Interviewer: The target is a GNAT family N-acetyltransferase from Vibrionales: MLKIKIDLHKEEISWVTEIRQLNSDILHRHILPKLQHHSYLIDFEFNERESIGTIVSGNGNTLGHFTLL

The starting binder is a nanobody: EVQLVESGGGVVQPGGSLRLSCAASGFTVSSAFMYWYRQAAGIERELIASITISGRTIYVDSVKGRFTISRDNSENTMYLQMNSLRAEDTGLYYCTASVELTGSSEEQFKTYWGQGTLVTVSS

Co-folded model of the target and the binder:
Amino acid sequence: MLKIKIDLHKEEISWVTEIRQLNSDILHRHILPKLQHHSYLIDFEFNERESIGTIVSGNGNTLGHFTLL
Amino acid sequence: EVQLVESGGGVVQPGGSLRLSCAASGFTVSSAFMYWYRQAAGIERELIASITISGRTIYVDSVKGRFTISRDNSENTMYLQMNSLRAEDTGLYYCTASVELTGSSEEQFKTYWGQGTLVTVSS
């Protein structure tokens, strides 16, 4: 189990959750229900050396980040 | 009420140093996740450094080895020590804090942002 912290910039919220593995399907399930601005297309960029991921919209805007704890 | 106030920005030559401060009120800095972001002109703000509640520090590759995040509980302040500054470090630097919501059975946090402090690296 991995412990991650997810931060959404516009919503000004964050939470900690446990996931079995870091993949886009699992991240979608945790993140989509909490987005205020409706976006069907979100994507994730993850840097393993930094342990930091970025949440991006289809327009290329940064929506937030997540970090491995 | 939670407030974050950044200071310490200024104009510095390449290779110089600056220390940014983020003075916190309304929560204890040792009880929150805290972050530094920077925003260059025409670019979205980017996370550059964070410190967890337990004190673990995390840096993006572009600042690792040059920047150090820390906090001082007696001053209730987070710092960013910036060494070996480069032109690409120019931007508006924001501090943020994720402060735990009381009464929740889940680990949920509200995020607060400061107003930013400007750093200009130029010859």
């Amino acid at each position: 189990m991995l412990k991650i912290k997810i931060d959404l910039h516009k919503e000004e919220i964050s939470w900690v959750t446990e996931i079995r593995q870091l993949n886009s399907d699992i991240l979608h399930r945790h993140i989509l229900p909490k987005l205020q601005h409706h976006s069907y297309l979100i994507d994730f960029e993850f840097n393993e050396r930094e342990s930091i991921g970025t949440i991006v919209s289809g327009n290329g805007n940064t929506l937030g980040h997540f970090t491995l704890l | 009420e939670v407030q974050l106030v950044e200071s310490g920005g200024g104009v510095v030559q390449p290779g110089g140093s600056l220390r940014l401060s983020c003075a916190a009120s309304g929560f204890t800095v040792s009880s929150a996740f805290m972050y530094w972001y920077r925003q260059a002109a025409g670019i979205e703000r980017e996370l550059i450094a964070s410190i967890t509640i337990s004190g673990r520090t995390i840096y993006v590759d572009s600042v690792k080895g040059r920047f150090t995040i820390s906090r001082d509980n007696s001053e209730n302040t987070m710092y960013l020590q910036m060494n070996s500054l480069r032109a690409e470090d120019t931007g508006l630097y924001y501090c943020t804090a994720s402060v735990e919501l009381t009464g929740s059975s889940e680990e949920q946090f509200k995020t607060y942002w400061g107003q930013g402090t400007l750093v200009t690296v130029s010859s």

How does it sit?

Designer: Every structure and outcome here is a computed prediction, not a measurement. With each chain numbered sequentially, the binder's CDR3 pairs backbone to backbone with a target strand at Glu12, Ser14 and Val16. CDR1 meets target Lys5 and Asp7, CDR2 reaches target Ile52 and Leu68, and the framework covers target His9 and His65.

Interviewer: Would F109L+T111A make the binder better?

Designer: Probably not; it looks far worse, with no reliable pose. In the starting CDR3, Phe109 rests against target Lys5, Ser14 and Val16, and Thr111 against target Glu12. Shrinking both may undermine the strand pairing.

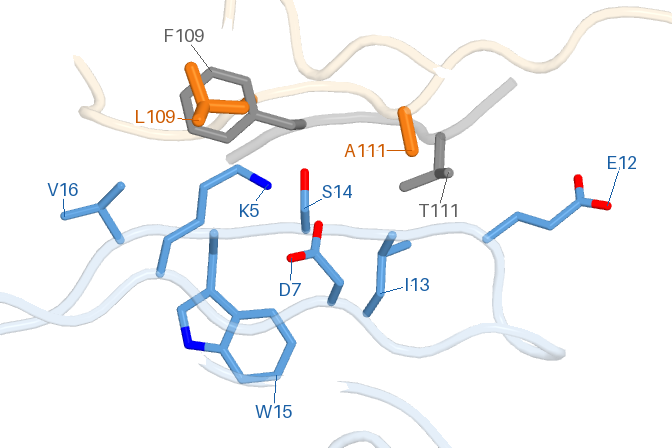
F109L+T111A near target Lys5, Glu12, Ser14 and Val16, with old side chains gray, new ones orange and target residues blue. The close-ups each come from a single predicted structure, whose polar contacts are dashed; only those that persist from model to model count as bonds in the text.

Interviewer: Briefly, I58T+E107D and binding?

Designer: No appreciable predicted effect. In CDR2, Thr58 still touches target Ile52. In CDR3, the shorter Asp107 loses the salt bridge to target Lys3 but keeps its backbone bond to Val16. The starting design stays.

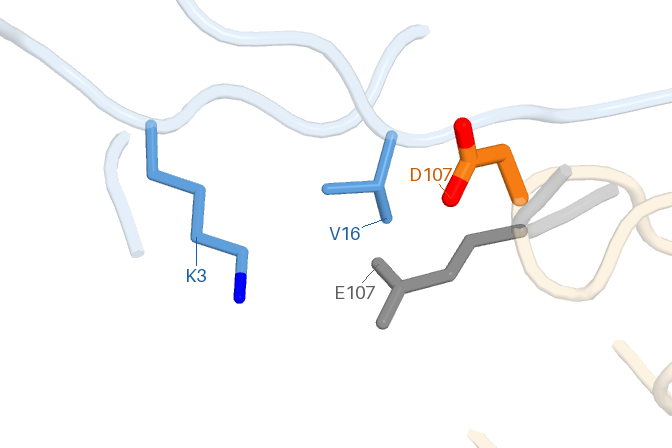
E107D beside target Lys3 and Val16.

Interviewer: Evaluate F109R: better binder, worse, or equivalent?

Designer: A far worse binder, by prediction, and it cannot be placed confidently. A positive charge probably makes a poor substitute for a ring lying against target Lys5 and Val16.

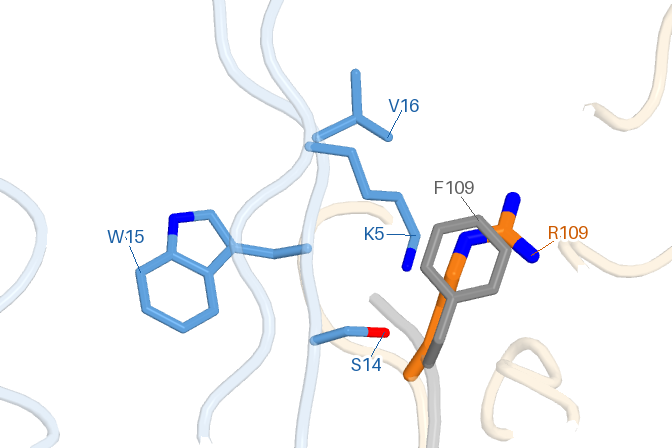
F109R with target Lys5, Ser14, Trp15 and Val16.

Interviewer: Does I58W+T111Y weaken binding?

Designer: Yes, it is predicted to. Bulky rings might crowd target Ile52 and Glu12, where the smaller originals fit, but there is no dependable pose to confirm that.

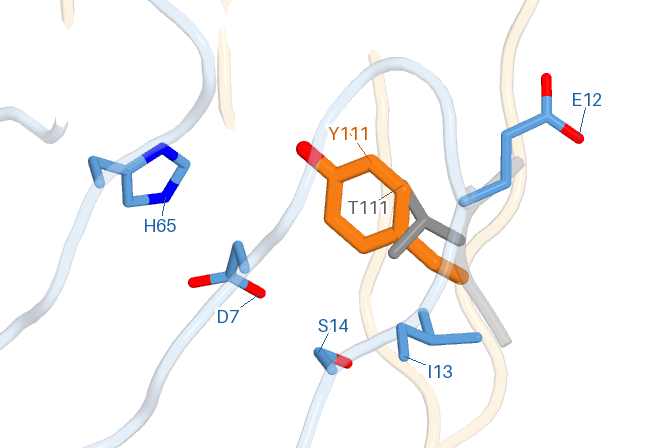
T111Y near target Asp7, Glu12 and Ser14.

Interviewer: Does F33M make it bind the target better?

Designer: No, predicted binding is far worse. Phe33 in CDR1 lies against target Lys5 and Leu69. The mutant's placement is uncertain, but flexible methionine presumably cannot replace that flat surface.

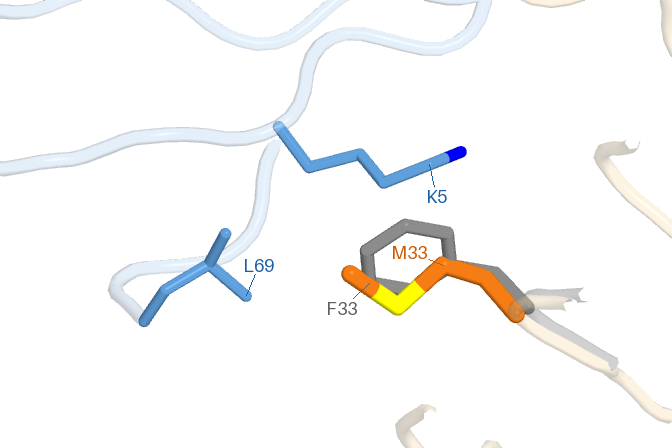
F33M beside target Lys5 and Leu69.

Interviewer: Is binding lower or higher after I58K+Q108L?

Designer: Higher, as modelled, and this becomes the working design. Where Ile58 touched target Ile52, the longer Lys58 meets Ser51 and hydrogen-bonds to the Leu68 backbone. CDR3 position 108 only grazes target Ser14 and Trp15 either way. Binder Arg56 loses its bond to target Leu68, and binder Glu107 its bridge to target Lys3. Neither edit can take sole credit.

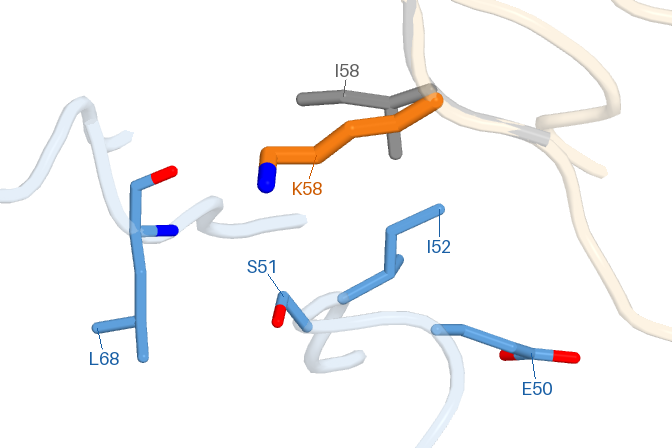
I58K among target Glu50, Ser51, Ile52 and Leu68.

Interviewer: Would K110N improve the binder?

Designer: Probably not; it looks worse. Lys110 in CDR3 forms a salt bridge with target Glu12, which the shorter, neutral asparagine hardly reaches. That loss may explain it.

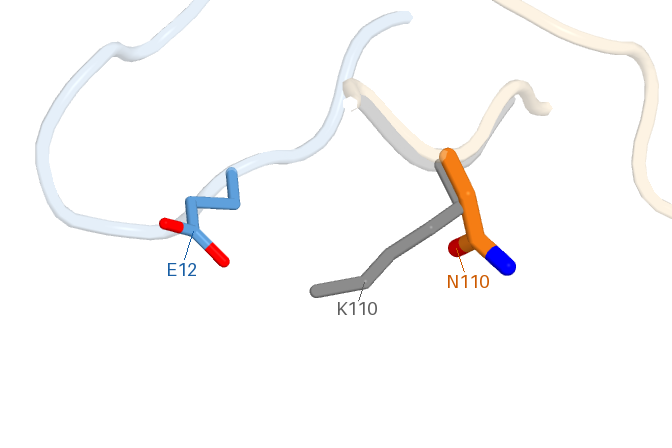
K110N beside target Glu12.

Interviewer: What does T52E do to binding?

Designer: It improves it in the prediction, so it is kept. Thr52 in CDR2 scarcely reaches target Leu69, whereas glutamate settles against it. The extra length plausibly helps.

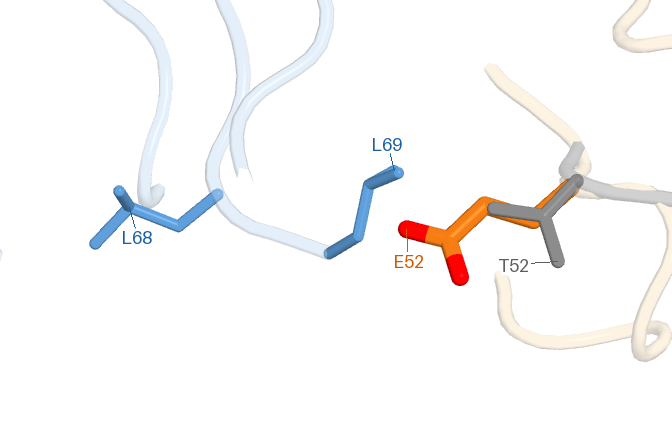
T52E near target Leu68 and Leu69.

Interviewer: Is S98H better, worse, or equivalent?

Designer: A better binder, as computed, and it joins the working design. Ser98 in CDR3 hydrogen-bonds to target Lys5, Asp7 and Ser14. Histidine keeps the Lys5 and Ser14 bonds and presses against Asp7 and Ser14, probably filling this polar patch more fully. Elsewhere, binder Arg56 regains target Leu68 and takes over from binder Glu52 against target Leu69.

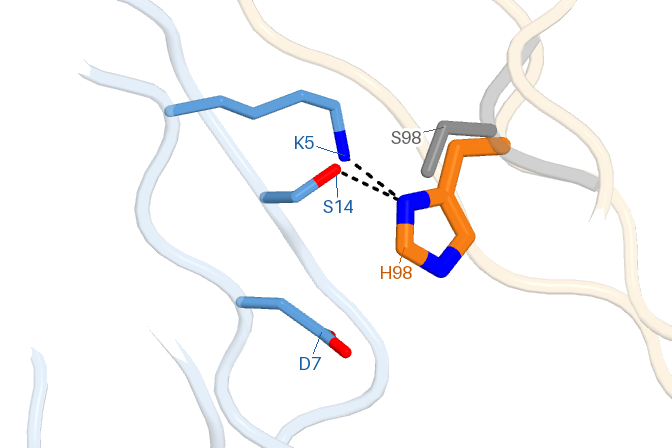
S98H with target Lys5, Asp7 and Ser14.

Interviewer: Does K110R weaken binding?

Designer: No, predicted binding looks unaffected, and lysine stays. By now Lys110 only brushes target Glu12, and arginine does likewise while preserving the charge.

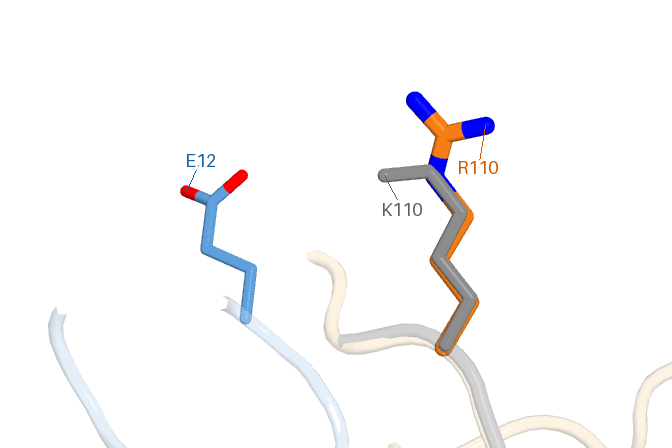
K110R beside target Glu12.

Interviewer: Does K58R+E106Q make it bind better?

Designer: No, modelled binding stays about the same, so neither is kept. Arg58 bonds to the target backbone at Glu50, Ser51 and Leu68, while Gln106 in CDR3 gives up a salt bridge to target Lys34. Gains and losses may cancel.

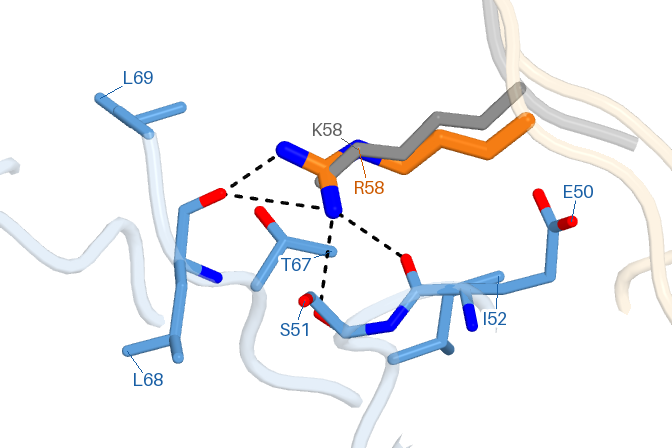
K58R among target Glu50, Ser51, Ile52, Thr67 and Leu68.

Interviewer: Is binding lower or higher after F109N?

Designer: Much lower, by prediction, with no trustworthy pose. Small, polar asparagine presumably cannot cover target Lys5, Ser14 and Val16 as the ring does.

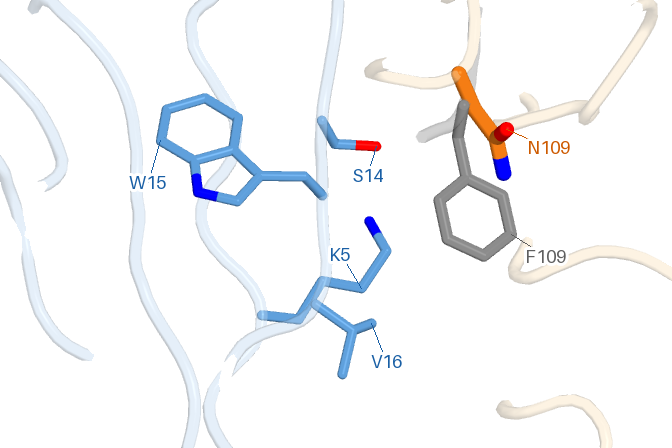
F109N, laid onto the earlier design's pose, near target Lys5, Ser14 and Val16.

Interviewer: Would Y35R+R56L make the binder better?

Designer: Probably not; it looks far worse. Tyr35 in CDR1 hydrogen-bonds to target Lys5. Arginine gains a salt bridge to target Asp7 but puts positive charge beside that lysine. In CDR2, Leu56 loses the bond to target Leu68 and most contact with Leu69. Either edit could be responsible.

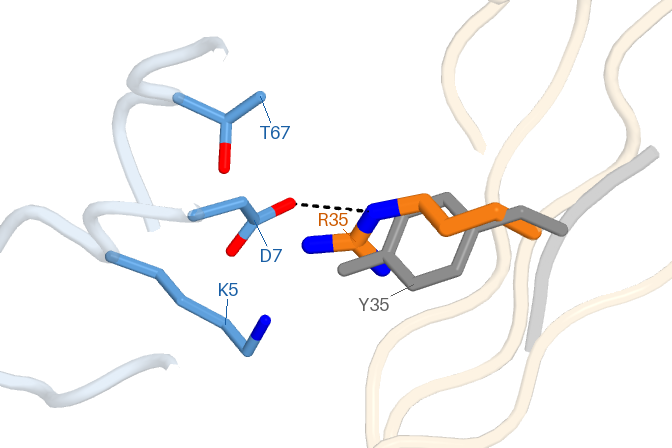
Y35R with target Lys5, Asp7 and Thr67.

Interviewer: Briefly, Y35Q+L108S and binding?

Designer: It is predicted to impair it severely. Gln35 bonds to target Asp7 instead of Lys5, Ser108 stays peripheral, and framework Glu44 loses its bonds to target Thr62. Losing the tyrosine is a plausible cause, though this mutant doesn't isolate it.

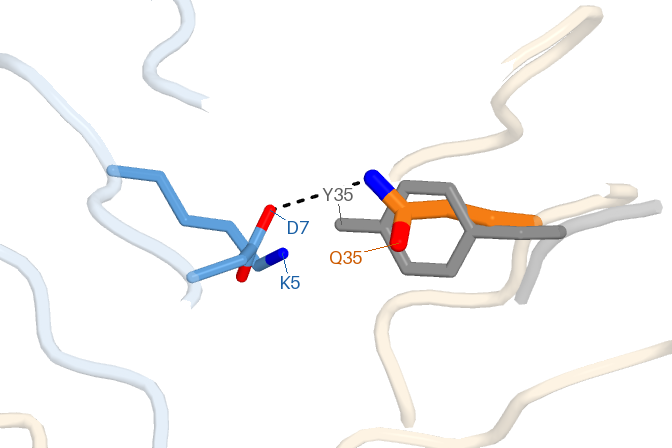
Y35Q beside target Lys5 and Asp7.

Interviewer: Evaluate E107D alone: better, worse, or equivalent?

Designer: Equivalent, as modelled, so Glu107 stays. Aspartate keeps both the backbone bond and the packing with target Val16, suggesting that length matters little here. Binder Arg56 lets go of target Leu68 and Leu69 without evident cost.

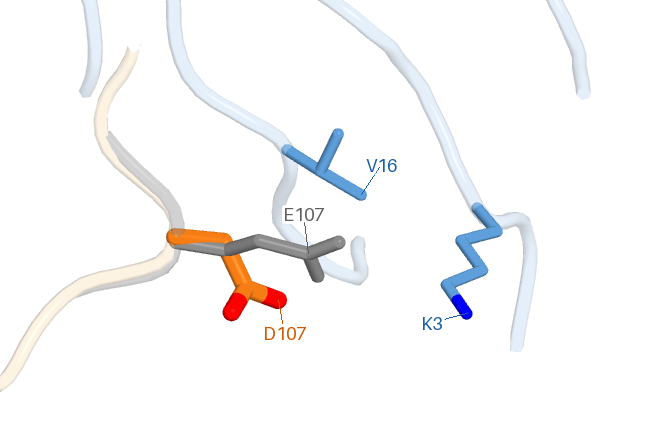
E107D near target Lys3 and Val16.

Interviewer: Does F109L alone weaken binding?

Designer: Yes, computed binding falls. Leucine holds on to target Ser14 but no longer covers Lys5 or Val16, and binder Glu107 loses its backbone bond to that valine. Being hydrophobic is apparently not enough.

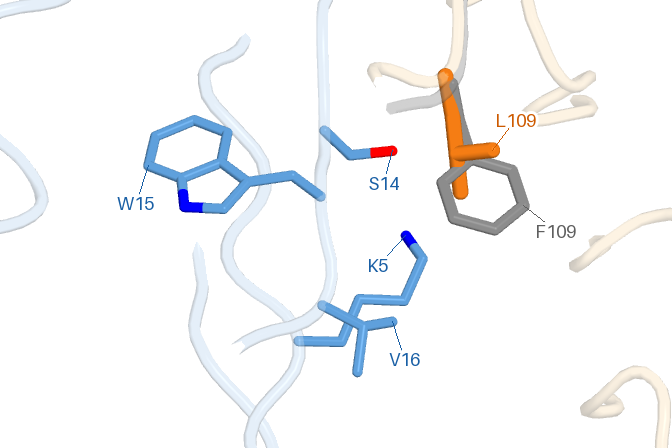
F109L with target Lys5, Ser14, Trp15 and Val16.

Interviewer: Does E52L+K58I make it bind better?

Designer: No, expected binding stays about the same, and the working design stands. Leu52, like the glutamate, only skims target Leu69. Ile58 trades contacts with target Ser51 and Leu68 for Ile52, so lysine seems dispensable in this setting.

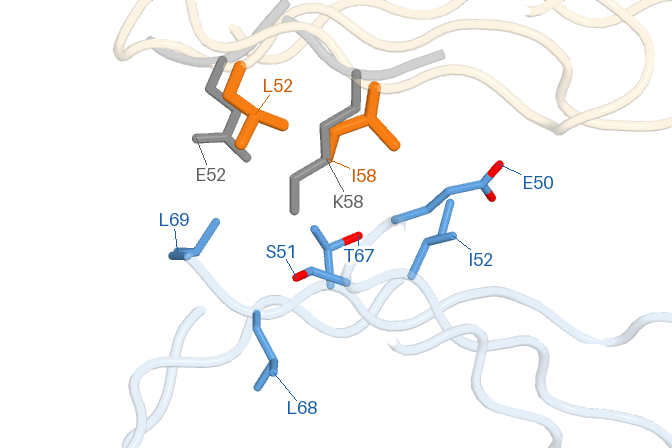
E52L+K58I near target Ser51, Ile52, Leu68 and Leu69.

Interviewer: Which design comes out best?

Designer: The one carrying T52E+I58K+S98H+Q108L, which has a confidently modelled interface and is predicted to bind far better than the start: EVQLVESGGGVVQPGGSLRLSCAASGFTVSSAFMYWYRQAAGIERELIASIEISGRTKYVDSVKGRFTISRDNSENTMYLQMNSLRAEDTGLYYCTAHVELTGSSEELFKTYWGQGTLVTVSS

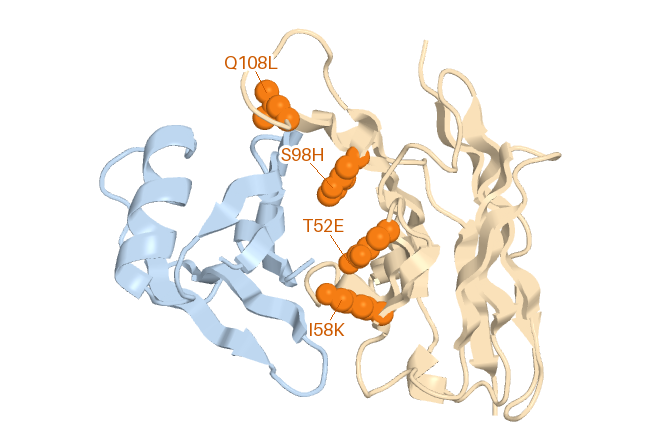
The final complex, with the target pale blue, the binder pale orange and the side chains changed by T52E+I58K+S98H+Q108L as orange spheres.

Interviewer: What does this target want from a binder?

Designer: The predictions favor a CDR3 paired with the target strand from Glu12 to Val16, and rings gathered around target Lys5. On the binder, that means Phe109 and Phe33 for packing, His98 for packing plus hydrogen bonds, and probably Tyr35. Framework Tyr37, Glu44, Leu47 and Asp61 also make contacts, though no mutant tests them.

They also favor a positive residue at binder position 110, near target Glu12, and glutamate over threonine at 52. Binder positions 58 and 107 look more tolerant. They disfavor replacing either phenylalanine, even with another hydrophobic residue, and putting large aromatics at 58 and 111 together. An added salt bridge or hydrogen bond does not guarantee a predicted gain when other contacts are given up.